# Reading a minibinder's interface with TtgW

The starting design is a 64-residue helical minibinder aimed at TtgW, a putative bacterial helix-turn-helix transcriptional regulator.

Target: MKADKSSARVTLDRNEWIEAAIDVLAEQGVQGMRIEVLAKNFGVTKGSFYWHFKDRQDLVDGVLQTWRDGRIRDIDKQTGASPGREREQLLHLIDVYGATRNRKGISIELAVREWARRDAQAAAIVEEVDSWRLQCTRQLFVRRGVSDEEAKSRSLLLYAYVFGQSLMACERYDPAIGELKRWIAELIVKE

Starting design: MEDELEAFLAEFERAPKSERRALVERMLARVEAEAPGMLPQSADYYRRKVRFALRRSELSQDDD

The binder lays its third helix across the target. At the helix's start, binder Gln41 and Ser42 hydrogen-bond near target Gly105. The middle faces the target's acidic Glu19, Asp23 and Glu27, and the far end reaches target Val10 and Phe42. All structures and binding effects described here come from computation, not measurement.

## The charged side chains of helix 3

Q: Does the design that changes binder arginine 48 to glutamine outperform the starting design at binding?

A: No, it is predicted to underperform by a wide margin. Arg48 lies against target Glu19 and Asp23, forming a salt bridge with the latter. With glutamine, the binder cannot be placed reliably on the target. A shorter, neutral side chain probably fails to satisfy this acidic patch, so Arg48 stays.

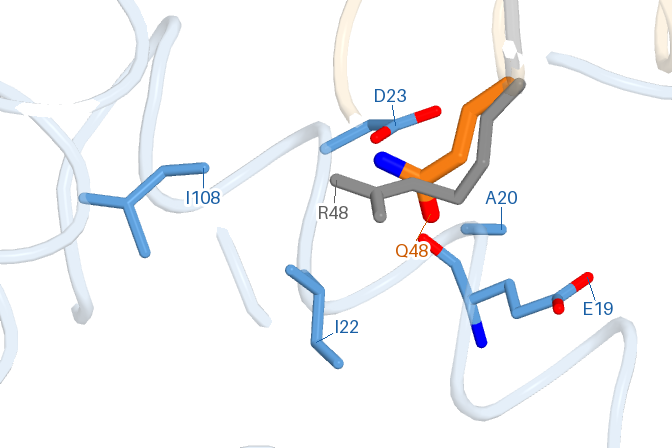
Arginine 48 (old, gray) to glutamine (new, orange), overlaid on the earlier pose near target Glu19 and Asp23 (blue). In every panel, a dashed line is a polar contact in that particular model; the description keeps to bonds found in a majority of the models.

Q: Does changing binder arginine 55 to lysine cost us anything in binding to the target?

A: No, it gains predicted binding. Lysine keeps arginine's salt bridge with target Glu16 and hydrogen bond to the Thr11 backbone, and adds contact with Leu12. Its slimmer tip may fit this corner more easily. Elsewhere, binder Met1 and Met38 pick up target Asn102 and binder Pro40 meets Gln78, while binder Glu2 loses its salt bridge with Lys104. This becomes the best design so far.

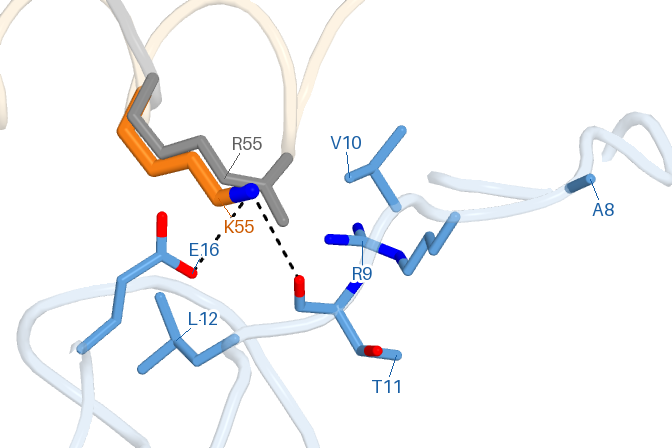
Arginine 55 to lysine, beside target Thr11, Leu12 and Glu16.

## The surface around target Asp23 and Lys104

Q: If a design were built changing binder glutamate 2 to aspartate, tyrosine 46 to asparagine and lysine 49 to glutamine, would it beat the best design so far at binding?

A: Most likely, yes, according to the prediction. Glu2 rested against target Lys104, which Asp2 only grazes. Tyr46 touched target Asn102 and Lys104, whereas Asn46 has no lasting partner. Position 49 trades a salt bridge with target Glu27 for a hydrogen bond to Asp23. These mostly lighter contacts do not explain the gain, and no single replacement can claim it. All three are carried forward with Lys55.

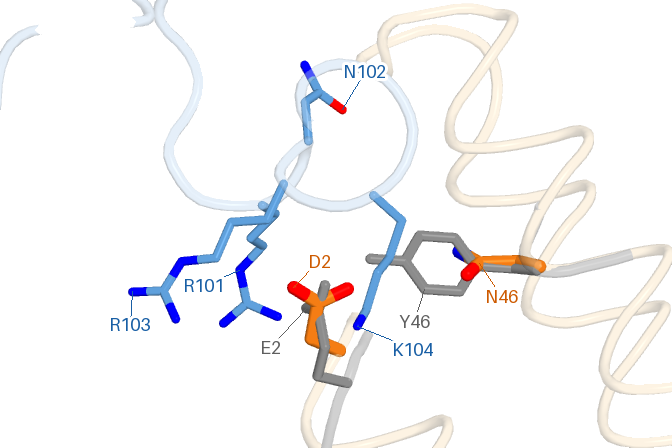
Glutamate 2 to aspartate and tyrosine 46 to asparagine, near target Arg101, Asn102 and Lys104.

Q: Tighter or looser binding after changing binder tyrosine 45 to aspartate?

A: Neither, really, in the model. Tyr45 covers target Asp23, Ala26 and Lys104 and hydrogen-bonds to Glu27. Aspartate forms a salt bridge with Lys104 but sits near the like-charged Asp23. Binder Arg48 switches its salt bridge from Asp23 to Glu19, and binder Asp44 pairs with target Arg71. Gains and losses seem to cancel, and Tyr45 stays.

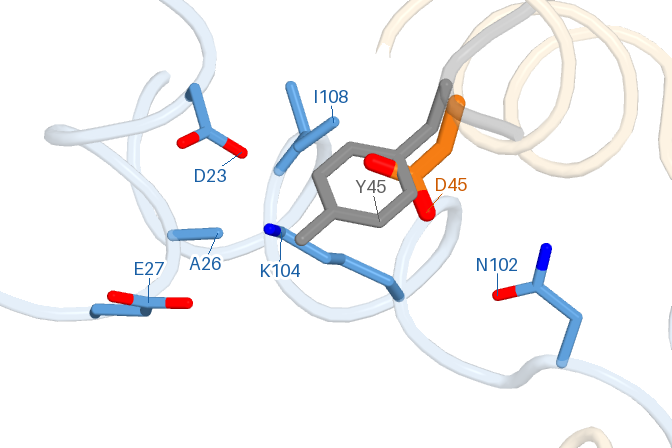
Tyrosine 45 to aspartate, among target Asp23, Glu27 and Lys104.

Q: Is the binder worse than the best design so far after changing its aspartate 2 to glycine, tyrosine 45 to lysine and lysine 55 to tyrosine?

A: Yes, it is predicted to bind far worse. No dependable binding arrangement emerges. Tyr55 cannot reproduce the salt bridge with target Glu16, Lys45 puts positive charge near target Lys104, and Gly2 may loosen the first helix. Any of these could contribute, and none is kept.

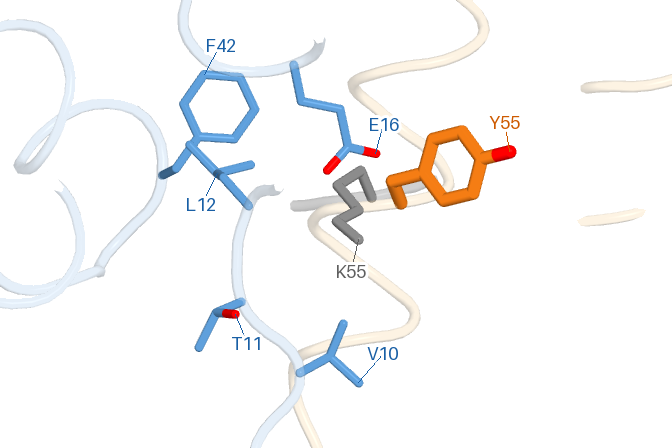
Lysine 55 to tyrosine, overlaid on the earlier pose near target Thr11, Leu12 and Glu16.

## Nonpolar contacts and the binder's edges

Q: Is binding to the target diminished by changing binder phenylalanine 52 to lysine?

A: Yes, predicted binding is greatly diminished. The ring nestles among target Glu16, Glu19, Ala20 and Phe42, but lysine retains only Phe42. Binder Arg56 gains a hydrogen bond to the target Asn41 backbone, without rescuing the design. Despite the nearby acids, this spot appears to need a broad nonpolar face more than a positive charge. Phe52 stays.

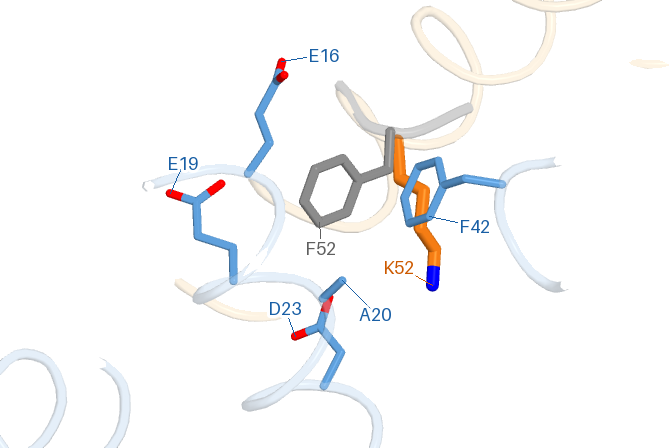
Phenylalanine 52 to lysine, among target Glu16, Glu19, Ala20 and Phe42.

Q: Does changing binder leucine 39 to aspartate let it outperform the best design so far?

A: No, they are predicted to perform alike. From the loop before helix 3, Leu39 contacts target Tyr97, Gly105 and Ile106. Aspartate keeps only Tyr97, while binder Arg51 gains a salt bridge with target Glu19. Either the leucine contributes little or the new pairing compensates. Leu39 is retained.

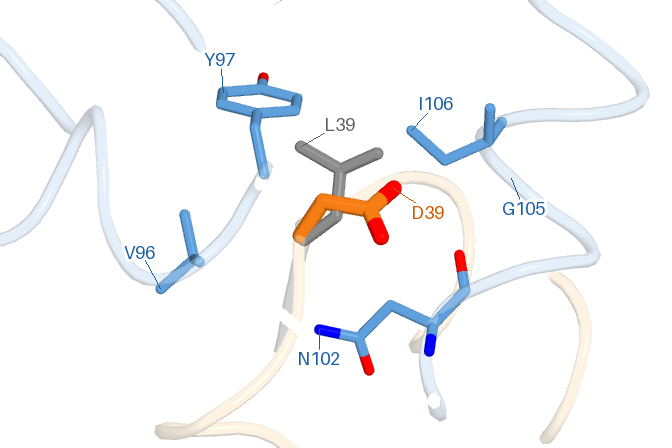
Leucine 39 to aspartate, near target Tyr97, Gly105 and Ile106.

Q: Does changing binder tyrosine 45 to tryptophan cost any binding?

A: No cost is predicted; binding holds. The larger ring keeps target Lys104 but gives up Asp23, Ala26 and the hydrogen bond to Glu27. Binder Arg51 pairs with target Glu19, and binder Arg56 bonds to the Asn41 backbone. Together with the aspartate design, this suggests that tyrosine's particular contacts are replaceable. With nothing gained overall, Tyr45 remains.

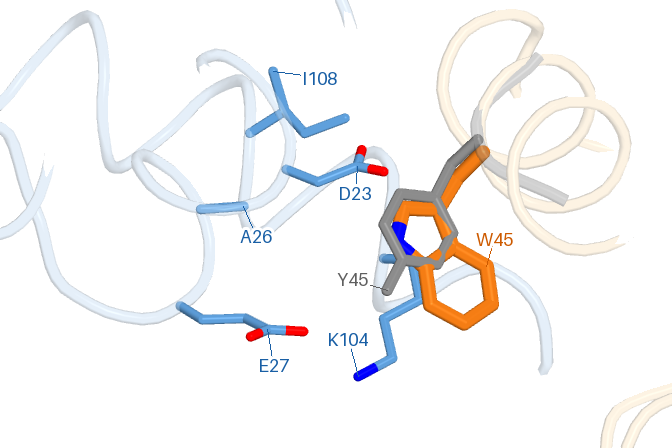
Tyrosine 45 to tryptophan, beside target Asp23, Glu27 and Lys104.

Q: Would a design changing binder leucine 9 to tyrosine, glutamate 13 to aspartate and aspartate 63 to proline beat the best design so far at binding?

A: Probably not; the prediction has them even. Positions 9 and 13, in helix 1, make no persistent target contact before or after. In the tail, Asp63 brushes target Gly43, and proline loses that touch. Binder Arg56 again finds the target Asn41 backbone. These positions probably lie too far from the interface to matter much, and the replacements are dropped.

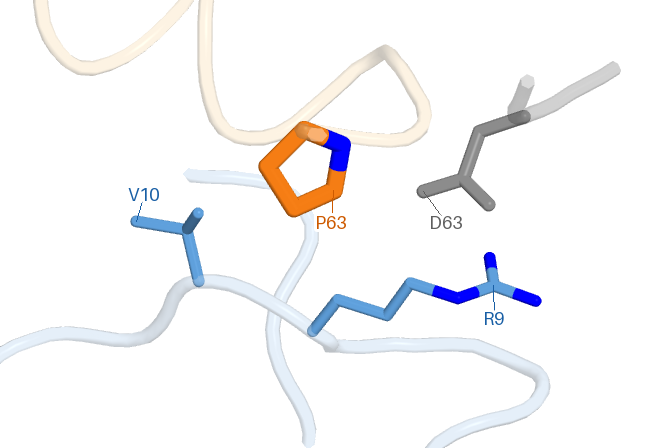
Aspartate 63 to proline, with the old binder overlaid on the new pose, near target Arg9 and Val10.

## The start of helix 3 and the loop before it

Q: Tighter or looser binding after changing binder methionine 1 to serine, serine 42 to tryptophan and tyrosine 45 to phenylalanine?

A: Much looser, by prediction. The model finds no convincing placement. Ser42 hydrogen-bonds to the backbone of target Asn102 and Gly105, a close approach that tryptophan could obstruct. Met1 only skims target Arg101, and the Glu27 hydrogen bond that Phe45 cannot make was dispensable earlier. Trp42 is thus the leading suspect, though it is not tested alone. None is kept.

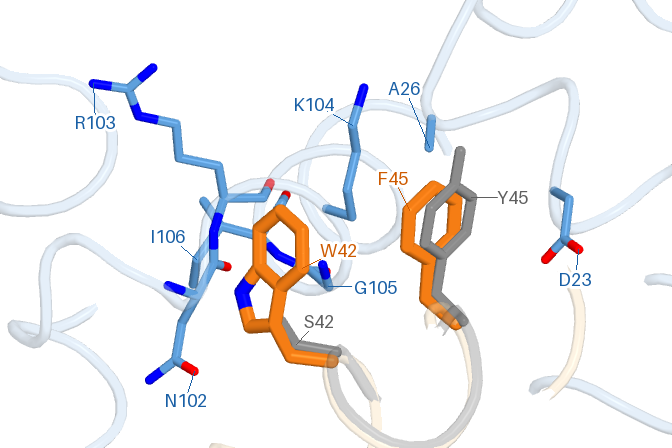
Serine 42 to tryptophan and tyrosine 45 to phenylalanine, overlaid on the earlier pose near target Asp23, Asn102 and Gly105.

Q: Does changing binder methionine 38 to lysine, serine 42 to tyrosine and phenylalanine 52 to glutamine make a worse binder than the best design so far?

A: Yes, it is expected to bind much worse. Its position on the target is uncertain. Met38, which leans on target Asn102, becomes charged, a bulky ring again replaces Ser42, and the Phe52 ring disappears. Losing that ring was costly by itself in the lysine design, so this result cannot convict Tyr42. All three are discarded.

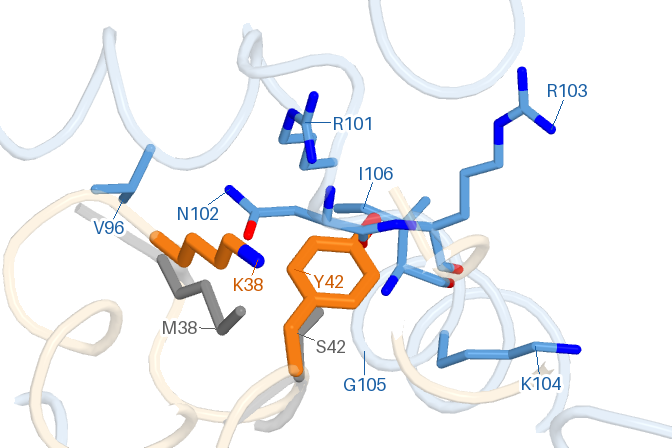
Methionine 38 to lysine and serine 42 to tyrosine, overlaid on the earlier pose near target Asn102 and Gly105.

Q: Is binding diminished by changing binder proline 36 to methionine, leucine 39 to phenylalanine and lysine 55 to glutamine?

A: Yes, the computed binding is sharply diminished. No trustworthy complex forms. Pro36 had only slight contact with target His92, but replacing it may alter the backbone at the end of helix 2. Phe39 may crowd target Tyr97 and Ile106, and neutral Gln55 cannot form the salt bridge with Glu16. The cause is unresolved, and none is kept.

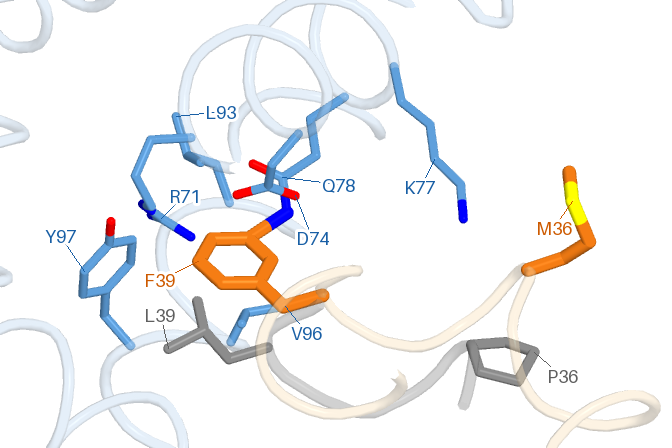
Proline 36 to methionine and leucine 39 to phenylalanine, near target Leu93, Val96 and Tyr97.

## Along the length of helix 3

Q: Does a design changing binder glutamine 41 to alanine, phenylalanine 52 to arginine and leucine 59 to glutamine outperform the best design so far?

A: No, it is predicted to underperform badly. Gln41 hydrogen-bonds to target Trp67, Glu109 and the Gly105 backbone, while alanine barely reaches the surface. Arg52 gains a salt bridge with target Asp23 but, of the ring's partners, keeps only Phe42. Leu59 touches target Val10, Thr11, Phe42 and Val44, whereas glutamine holds only Val10. Binder Tyr45, Arg48 and Lys55 also lose contacts. The damage is probably shared, and the design is set aside.

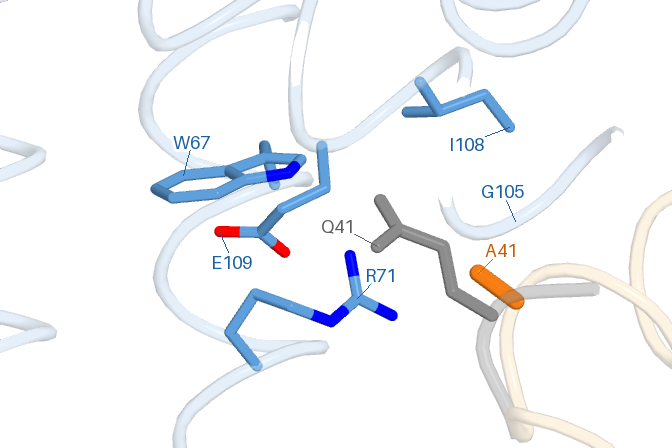
Glutamine 41 to alanine, facing target Trp67, Gly105 and Glu109.

Q: Do we lose any binding by changing binder tyrosine 45 to histidine, leucine 59 to methionine and aspartate 63 to glutamine?

A: Yes, some predicted binding is lost. His45 contacts target Asp23, Lys104 and Ile108 but loses Ala26 and Glu27. Met59 keeps target Val10 and Phe42 but loses Thr11 and Val44, and Gln63 drifts from Gly43. Binder Arg51 gains the salt bridge with Glu19. Since positions 45 and 63 tolerated other replacements, poorer packing at 59 is a plausible but unproven cause. None is kept.

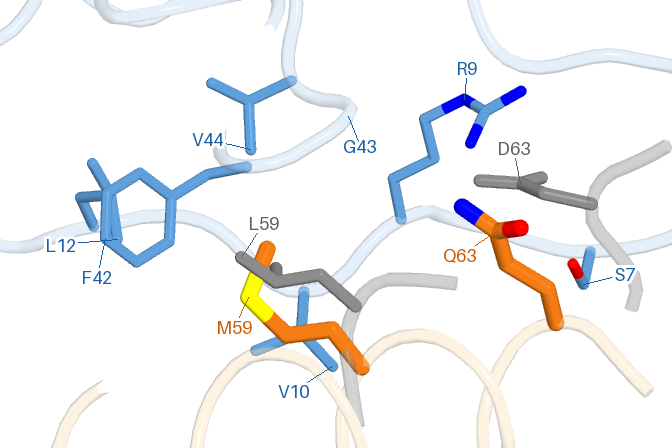
Leucine 59 to methionine and aspartate 63 to glutamine, near target Val10, Phe42 and Val44.

Q: Would changing binder glutamine 49 to serine, phenylalanine 52 to tyrosine and arginine 56 to leucine beat the best design so far at binding?

A: Probably not; it is predicted to fall far short. The binder has no well-defined placement. Serine may be too short for Gln49's hydrogen bond to target Asp23, and leucine changes the side chain that Arg56 lays against target Phe42. Tyr52 keeps a ring, but its hydroxyl may not fit among target Glu16, Glu19 and Ala20. These effects cannot be separated, and none of the replacements is kept.

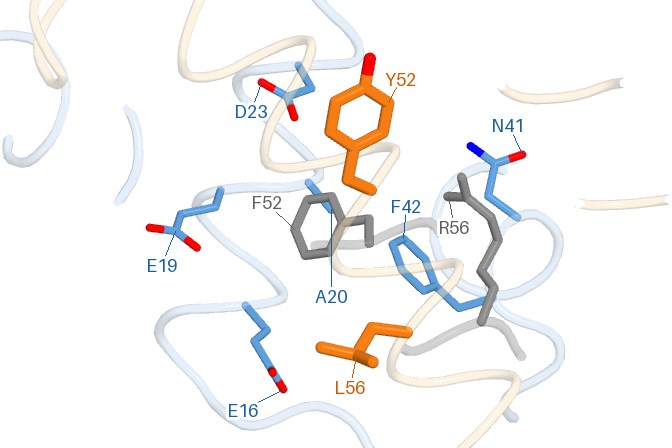
Phenylalanine 52 to tyrosine and arginine 56 to leucine, overlaid on the earlier pose near target Glu19, Ala20 and Phe42.

## The whole interface

The best design overall changes glutamate 2 to aspartate, tyrosine 46 to asparagine, lysine 49 to glutamine and arginine 55 to lysine. It is predicted to bind far better than the start, with a confidently modelled interface.

Final design: MDDELEAFLAEFERAPKSERRALVERMLARVEAEAPGMLPQSADYNRRQVRFALKRSELSQDDD

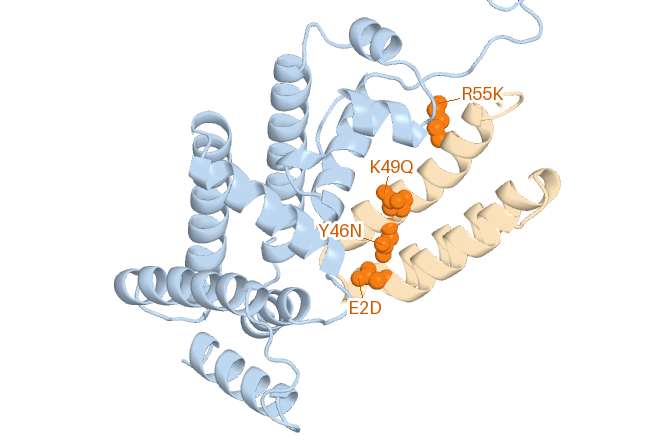
The final complex, with the target pale blue, the binder pale orange and the side chains that differ from the start as orange spheres.

The predictions favor a binder whose third helix carries the interface. The clearest evidence supports arginine at 48 against target Asp23, phenylalanine at 52 against target Ala20 and Phe42, and lysine over arginine at 55 beside target Glu16.

Combined replacements suggest, less firmly, keeping a hydrogen-bonding glutamine at binder position 41, a small serine at 42 and leucine at 59. Asp2, Asn46 and Gln49 are favored as a set. Position 45 accepts aspartate or tryptophan and position 39 accepts aspartate, though without predicted benefit.

The predictions argue against neutralizing Arg48 or trading Phe52 for a charged side chain. More tentatively, they disfavor bulky rings at 42 and loss of the positive charge at 55.